# An antibody at the lysine loop of GcvH

A lysine in a short loop between acidic strands marked this site on GcvH, the glycine cleavage system H protein, here from Christensenella. Our binder was an antibody Fv. Its structures and outcomes all came from computation, with nothing measured at the bench.

Target sequence: MNAPENLRYTQTHEWIAFTQDGKAKIGITDYAQQVLGDVVYVSLPHSGEEYKKGDIFADVESVKTEAEIYMPMDGKILTANMALVEQPQRVNEDAYGSWLVEVRGLKDEGLLGAAEYEKFVEALSTNG

Starting antibody: VH: DVQLVESGGGLVQPGGSRKLSCSASGFTLGSYRMHWVRQAPEKGLEWVAYISKGSQLSYYADTVKGRFTISRDDPKNTLFLQMTSLRSEDTAMYYCVRTTKSRRGSFISFWGQGTTLTVSS VL: DIVMTQATSSVPVTPGESVSISCRSSKSLLNMKRIDKLYWFLQRPGQSPQLLIYRASNRESGVPDRFSGSGSGTAFTLTISRLEAEDVGVYYCMQNLERPLTFGAGTKLELK

Modelled complex:
Amino acid sequence: MNAPENLRYTQTHEWIAFTQDGKAKIGITDYAQQVLGDVVYVSLPHSGEEYKKGDIFADVESVKTEAEIYMPMDGKILTANMALVEQPQRVNEDAYGSWLVEVRGLKDEGLLGAAEYEKFVEALSTNG
Amino acid sequence: DVQLVESGGGLVQPGGSRKLSCSASGFTLGSYRMHWVRQAPEKGLEWVAYISKGSQLSYYADTVKGRFTISRDDPKNTLFLQMTSLRSEDTAMYYCVRTTKSRRGSFISFWGQGTTLTVSS
Amino acid sequence: DIVMTQATSSVPVTPGESVSISCRSSKSLLNMKRIDKLYWFLQRPGQSPQLLIYRASNRESGVPDRFSGSGSGTAFTLTISRLEAEDVGVYYCMQNLERPLTFGAGTKLELK
Repeated sequence: MNAPENLRYTQTHEWIAFTQDGKAKIGITDYAQQVLGDVVYVSLPHSGEEYKKGDIFADVESVKTEAEIYMPMDGKILTANMALVEQPQRVNEDAYGSWLVEVRGLKDEGLLGAAEYEKFVEALSTNG
Repeated sequence: DVQLVESGGGLVQPGGSRKLSCSASGFTLGSYRMHWVRQAPEKGLEWVAYISKGSQLSYYADTVKGRFTISRDDPKNTLFLQMTSLRSEDTAMYYCVRTTKSRRGSFISFWGQGTTLTVSS
Repeated sequence: DIVMTQATSSVPVTPGESVSISCRSSKSLLNMKRIDKLYWFLQRPGQSPQLLIYRASNRESGVPDRFSGSGSGTAFTLTISRLEAEDVGVYYCMQNLERPLTFGAGTKLELK
């Protein structure tokens, strides 16, 4: 497990990359894409849409199942990564490079660091 | 008012073909993922098929895979189920089923009136 | 395929009483987001199924508050308090964790 140190994480398996001026990118973790299996479909929001914490803003679908992706905090969609709509398998190939949306309004509060997230995932996937 | 009205059922001989239609009104069909679900007499509910928004993906129950094709004509607000190589076990009431909007998740919620298909020799 | 089991097929009821309906799944319905992908439907006589409860415990819009869902993982309960005559019909649980979507066999409530 190699969660990047420069990202922040949620217990629902989103990663957040903060940049500046309250901007952030959101994607799903490598653990999440492994659990989903081969991703065949991604549904993304439109620019300018506003979401409250806990709203579903995107869907990632595999052959087996669907994952709803939750907004970790109130935020506004600046850009959706439309390249993923055309090539959804990129989520499996490079989870941490495959951002779903860029948003404004997120703060680095109440989020997990990489070490905390890796310990959280180890507890979920333990053999015992 | 939101409505889903299925049609095209009736009596068909084994090995035959039939195309079911589902006419939507009161909402834009193209904004929703859609399903077909069937209910045989004295049998439970069985999921049959799924189609994504934009018709990019379709999935089928193993019992109908290769024989049934789900499709949609969003400009005409209509969903279809093309059925071929029909068998007696395909006899059922067929429901067109709409999902919810994405903010609450996408799950089956609103069911049409149903149309009965009878496959009998 | 995930097997959904409703052990009780029929329950005779009297208006005003409280009734509980059980549903069990062959595997946990709790997804990686910690959401139970369990849904309850009511099919009244001669009608199409109607969604009552989504994600184990949330009432769909327009569903009276006498309907409540509880449980998690592999065991779920639908409770109807102060049952009304219009609540008779067949209650189905369904899982949406994995394709194929699967339903319980149903539990019929009928007036005594």

Numbering ran sequentially along each chain. Residues marked heavy or light belonged to the antibody, and the rest, including that lysine, K64, to the target. Each round was compared with the template, the leading design at the time.

## The acidic strands and neighboring loops

We began in CDR-H3 with heavy S106F, where serine only grazed target E66 and E68. The variant ranked about the same, so the template stayed. Phenylalanine lay against D59 and its backbone hydrogen-bonded to E68, but light K27 came near the like-charged K64, perhaps offsetting any gain.

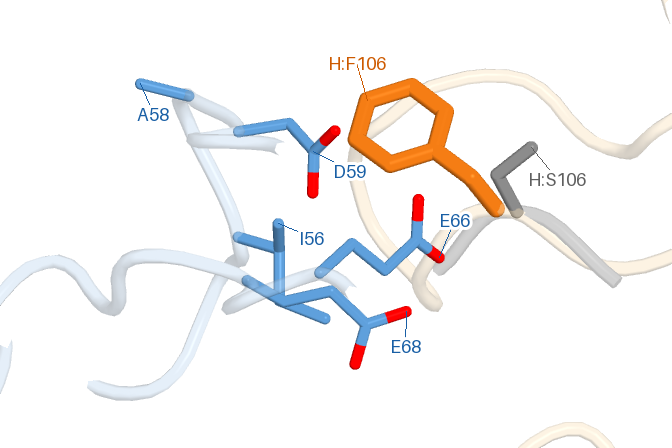
Heavy S106F near target D59, E66 and E68, with the old side chain gray, the new one orange and target residues blue. The close-ups each come from a single predicted structure, whose polar contacts are dashed; some don't hold up in repeat predictions, and the text doesn't count them.

Next came light R99W in CDR-L3. Arginine had formed salt bridges with target E61 and E66 and hydrogen bonds to the backbone from S62 to K64. Predicted binding weakened. Tryptophan merely skimmed that loop, probably because a neutral ring could not replace arginine's charge and reach.

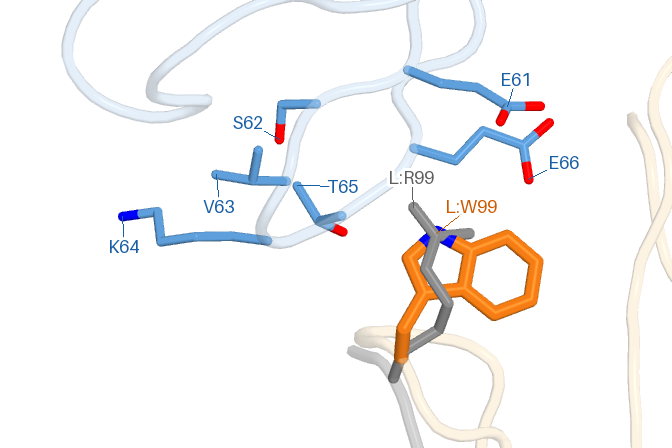
Light R99W beside target residues E61 through E66.

Light K33L changed a CDR-L1 lysine that touched target T12 and Y70, hydrogen-bonded to the T12 backbone and paired with E14. This was a poorer predicted binder. Leucine kept the packing but neither polar interaction, suggesting that the charged tip mattered.

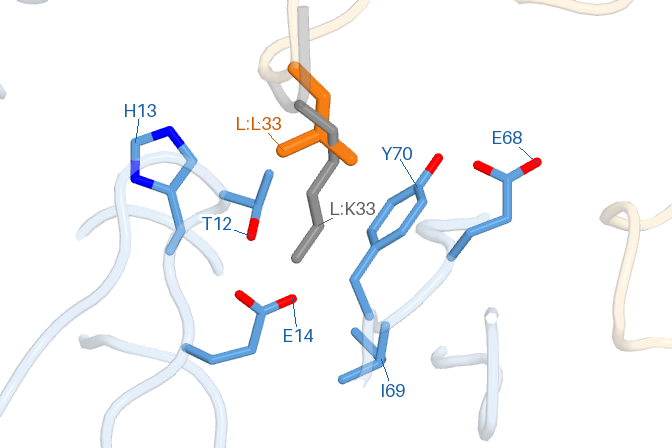
Light K33L near target T12, E14 and Y70.

Round four combined heavy R104Y + light I35T + light L97W. The old residues had, respectively, brushed target I56, brushed Y70 and made a backbone hydrogen bond to T65. Together the substitutions ranked worse. Tyrosine stayed peripheral, threonine found no lasting partner and tryptophan retained the backbone bond, leaving no clear culprit.

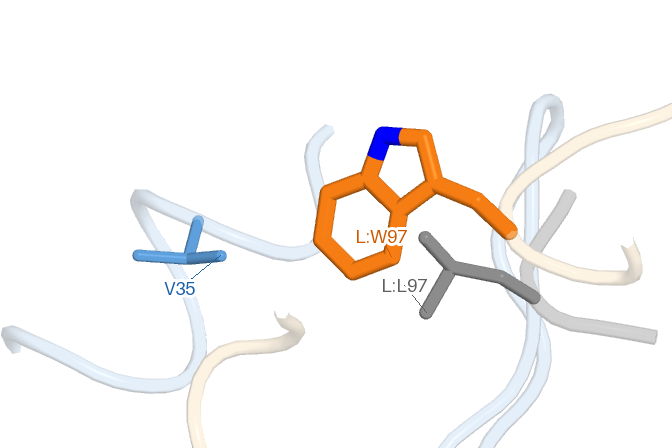
Light L97W with target V35.

In CDR-H1, heavy R33K replaced an arginine that lay against target D59 and formed a salt bridge with it. The variant was predicted to bind more tightly and became the template. Lysine reached D59, E61 and E66, while the heavy S106 backbone gained a hydrogen bond to E68. Its compact charged tip probably fitted better among the clustered carboxylates.

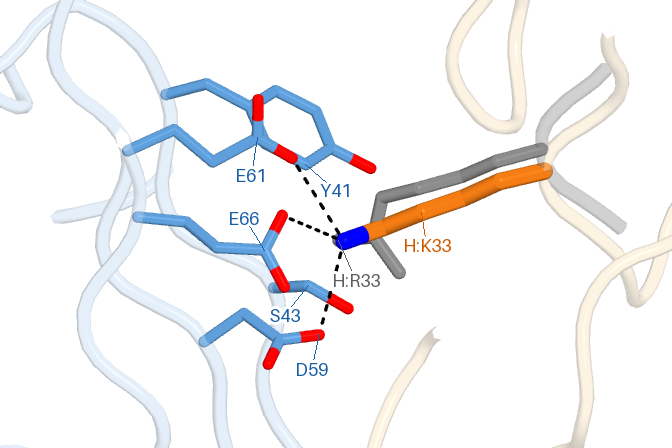
Heavy R33K among target D59, E61 and E66.

## The Y41 strand and the interface margins

Heavy Y50L removed a CDR-H2 tyrosine that hydrogen-bonded to target E61. The ranking hardly moved, and we kept the template. Leucine made no persistent contact, and heavy K33 lost its bridge to D59. Apparently those interactions were dispensable here.

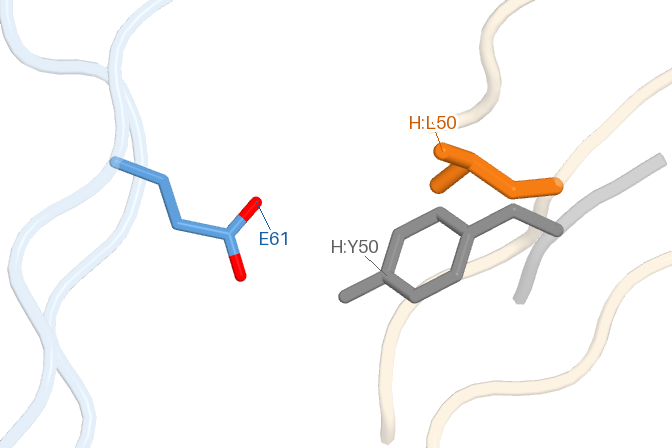
Heavy Y50L beside target E61.

With light R55Y, we altered a CDR-L2 arginine at the fringe of target I56 and Y70. Predicted binding was essentially unchanged, as was the template. Tyrosine only grazed E68, and hydrogen bonds from heavy K53 to S43 and heavy S106 to E68 disappeared. The contacts did not explain why this cost nothing.

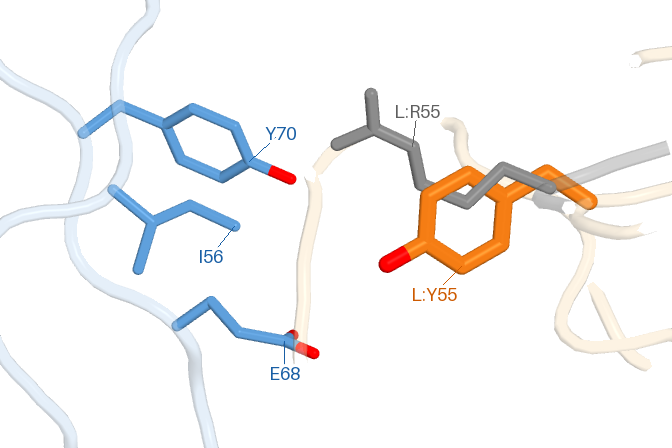
Light R55Y near target I56, E68 and Y70.

Heavy Q56A shortened a glutamine resting on target Y41. The result was a comparable predicted binder, which was not adopted. Alanine still touched the ring, so the amide probably added little.

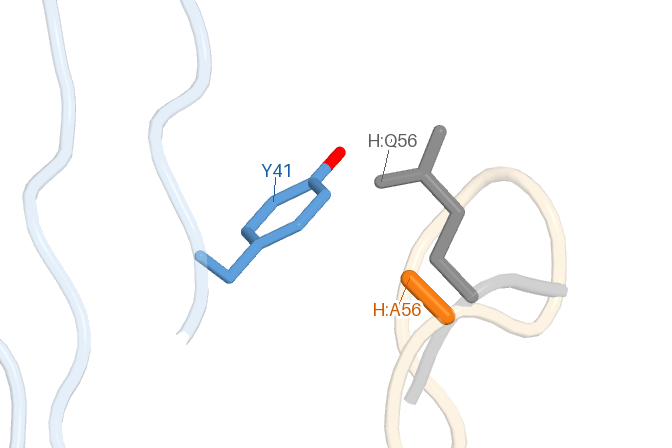
Heavy Q56A against target Y41.

Light L97Y revisited the leucine whose backbone hydrogen-bonded to target T65. It ranked level with the template, which remained. Tyrosine preserved the bond, as tryptophan had, consistent with a contact largely indifferent to the side chain.

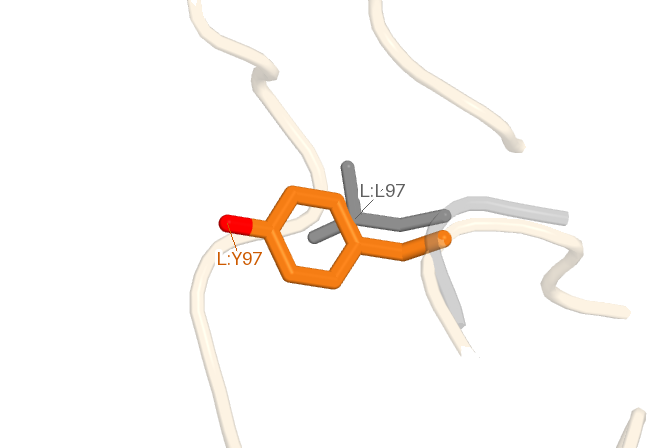
Light L97Y, with no target residue close enough to be drawn.

Heavy L57V trimmed a CDR-H2 leucine lying against target V40 and Y41. This ranked better, and we carried it forward. Valine touched the same residues, so the contacts offered no explanation, though a shorter, beta-branched side chain may have sat more comfortably against the strand.

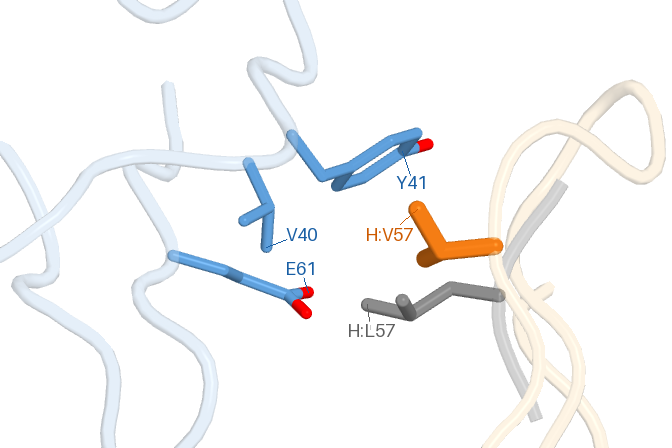
Heavy L57V near target V40, Y41 and E61.

## The helical patch and the I56 surface

Round eleven brought heavy R103K + heavy S106F + light M32F. The arginine had touched target Y51, paired with D55 and hydrogen-bonded to the backbones of E50 and I56. The serine had its backbone bond to E68. The methionine had a backbone bond to H13 and nestled against H13, A32, V35 and L36.

The combination was a better predicted binder and became the template. Heavy K103 lost the salt bridge but kept the other contacts. Heavy F106 covered I56, A58 and D59 while retaining its backbone bond, and light F32 gave up the H13 bond but extended to A67. Broader nonpolar packing plausibly helped, but no substitution could take sole credit, and heavy S106F alone had been neutral in the starting antibody.

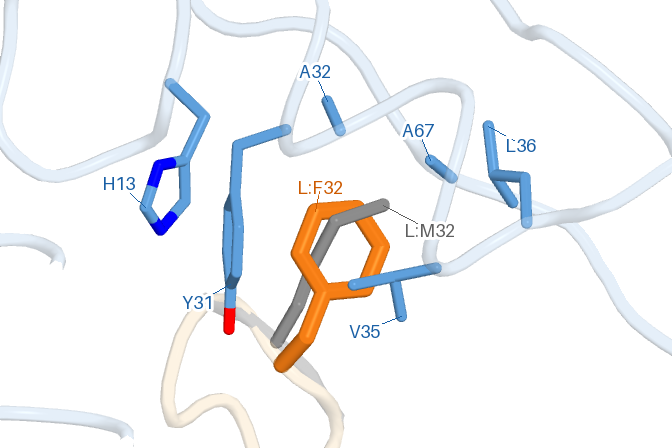
Light M32F among target H13, A32, V35, L36 and A67.

We then tried heavy Y50W + heavy S52A + light F32I. Tyrosine had touched and hydrogen-bonded to target E61, serine had rested on Y41, and phenylalanine had occupied the helical patch. Binding was predicted to be weaker. Tryptophan lost the hydrogen bond, alanine stayed on Y41, and isoleucine regained the H13 backbone bond but missed L36 and A67. Reduced packing may have contributed, although the effects could not be separated.

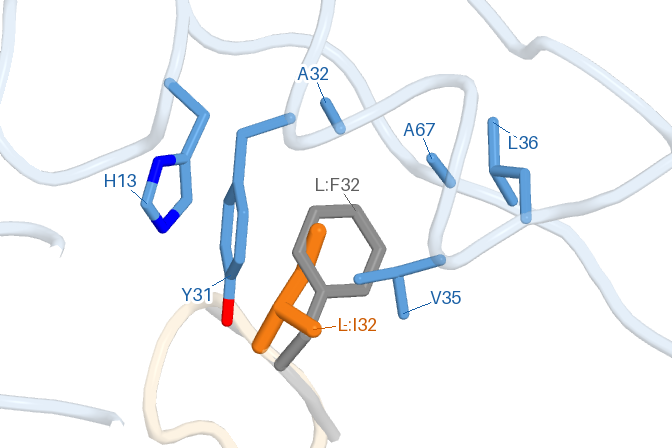
Light F32I near target H13, V35, L36 and A67.

## Small residues near Y41 and I56

Heavy S52N enlarged the serine that lay against target Y41. The design ranked worse. Asparagine still met the ring, but heavy V57 lost contact with it, and light E98 lost its salt bridge to K64. The extra bulk may have disturbed the fit.

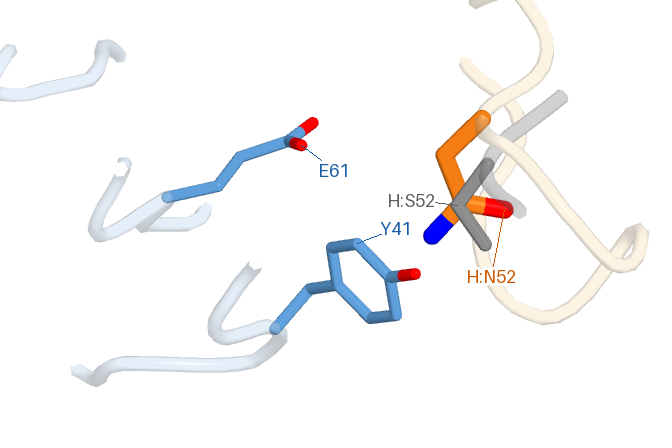
Heavy S52N near target Y41 and E61.

Heavy G105I added a side chain where glycine had skimmed target I56 and E68. A poorer predicted binder resulted. Isoleucine only brushed I56, and although light R55 gained a hydrogen bond to Y70, heavy F106 lost its backbone bond to E68. Glycine's flexibility probably helped CDR-H3 position that neighbor.

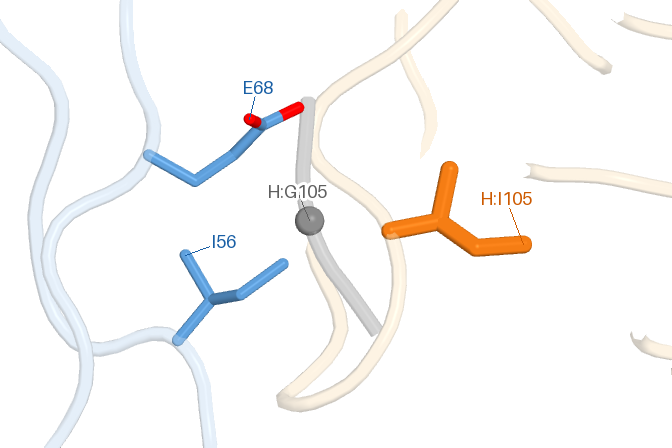
Heavy G105I near target I56 and E68.

Heavy S52G returned to the serine on target Y41, this time removing its side chain. The variant was predicted to bind more weakly. Glycine held no steady contact. Taken with asparagine, this suggested that the position needed a side chain, but a small one.

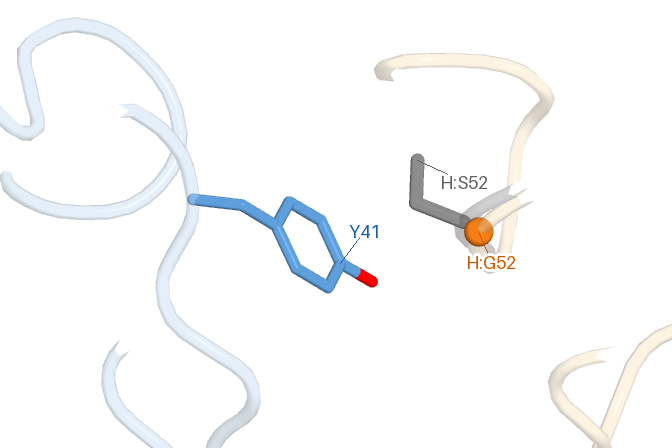
Heavy S52G beside target Y41.

## The carboxylates and the adjacent helix

Round sixteen joined heavy K33H + light K33L + light R99N. The heavy lysine had paired with target D59 and E61, the light lysine with E14, and the arginine with E61. The latter two had also hydrogen-bonded to the target backbone.

This design ranked far worse. Histidine lay against Y41, leucine touched T12 and H13, and asparagine scarcely reached K64. All those salt bridges vanished, along with packing by heavy Y50, heavy Y59 and light E98. Stripping positive charge from an acidic interface was the likely cause, though only light K33L had been tested alone.

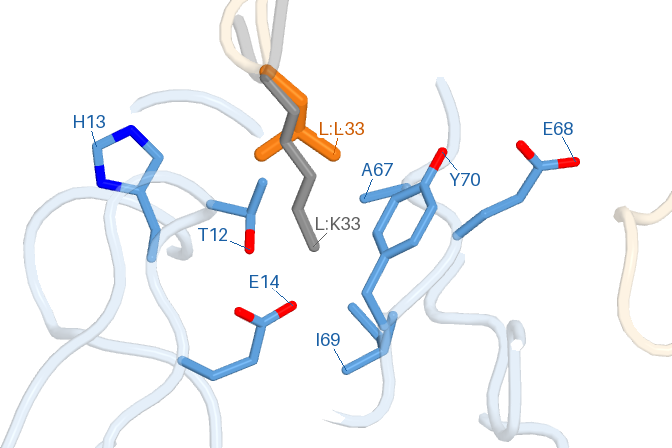
Light K33L near target T12, H13, E14 and Y70.

Light F32V shrank the ring that had spanned target H13, A32, V35, L36 and A67. Predicted binding weakened. Valine touched H13, Y31 and V35 and recovered the H13 backbone bond, while light K33 lost its bond to the E68 backbone. Like isoleucine, valine seemed too short to fill the patch.

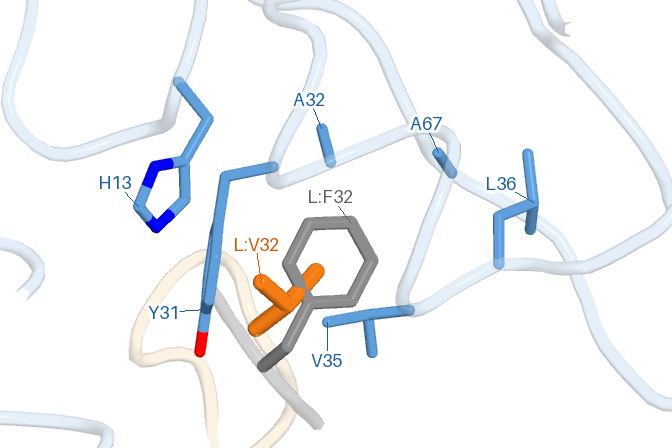
Light F32V near target H13, Y31, V35, L36 and A67.

## What the site asked of a binder

The best design was the template from round eleven, carrying heavy R33K + heavy L57V + heavy R103K + heavy S106F + light M32F. It ranked far better than the start, with a confidently modelled interface.

Final antibody: VH: DVQLVESGGGLVQPGGSRKLSCSASGFTLGSYKMHWVRQAPEKGLEWVAYISKGSQVSYYADTVKGRFTISRDDPKNTLFLQMTSLRSEDTAMYYCVRTTKSKRGFFISFWGQGTTLTVSS VL: DIVMTQATSSVPVTPGESVSISCRSSKSLLNFKRIDKLYWFLQRPGQSPQLLIYRASNRESGVPDRFSGSGSGTAFTLTISRLEAEDVGVYYCMQNLERPLTFGAGTKLELK

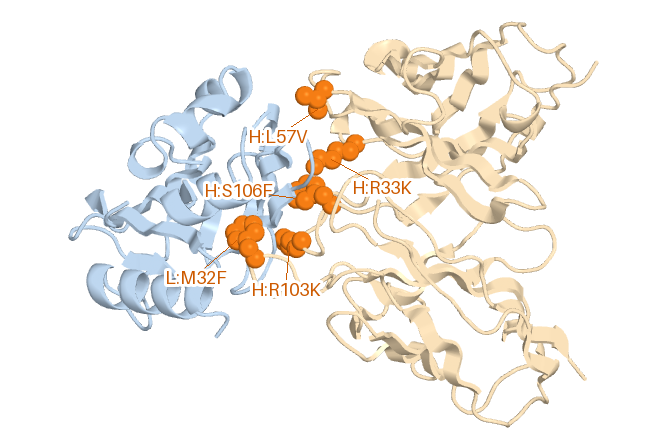
The final complex, with the target pale blue, the antibody pale orange and side chains that differ from the start as orange spheres.

The predictions favored positive side chains facing the target's carboxylates: lysine at heavy 33 for D59 and E61, lysine at light 33 for E14, and arginine at light 99 for E61 and the K64 loop backbone. They favored a large hydrophobic residue at light 32, where phenylalanine outranked valine. Around Y41 they preferred compact side chains, serine at heavy 52 and valine at heavy 57.

In CDR-H3 they supported glycine at heavy 105, while lysine at heavy 103 and phenylalanine at heavy 106 had support only as part of a combination. Heavy 50, heavy 56, light 55 and light 97 each tolerated a substitution without benefit. The changes to avoid, by these predictions, were neutralizing the charges at light 33 and light 99, shrinking light 32, crowding heavy 105, and either enlarging or emptying heavy 52.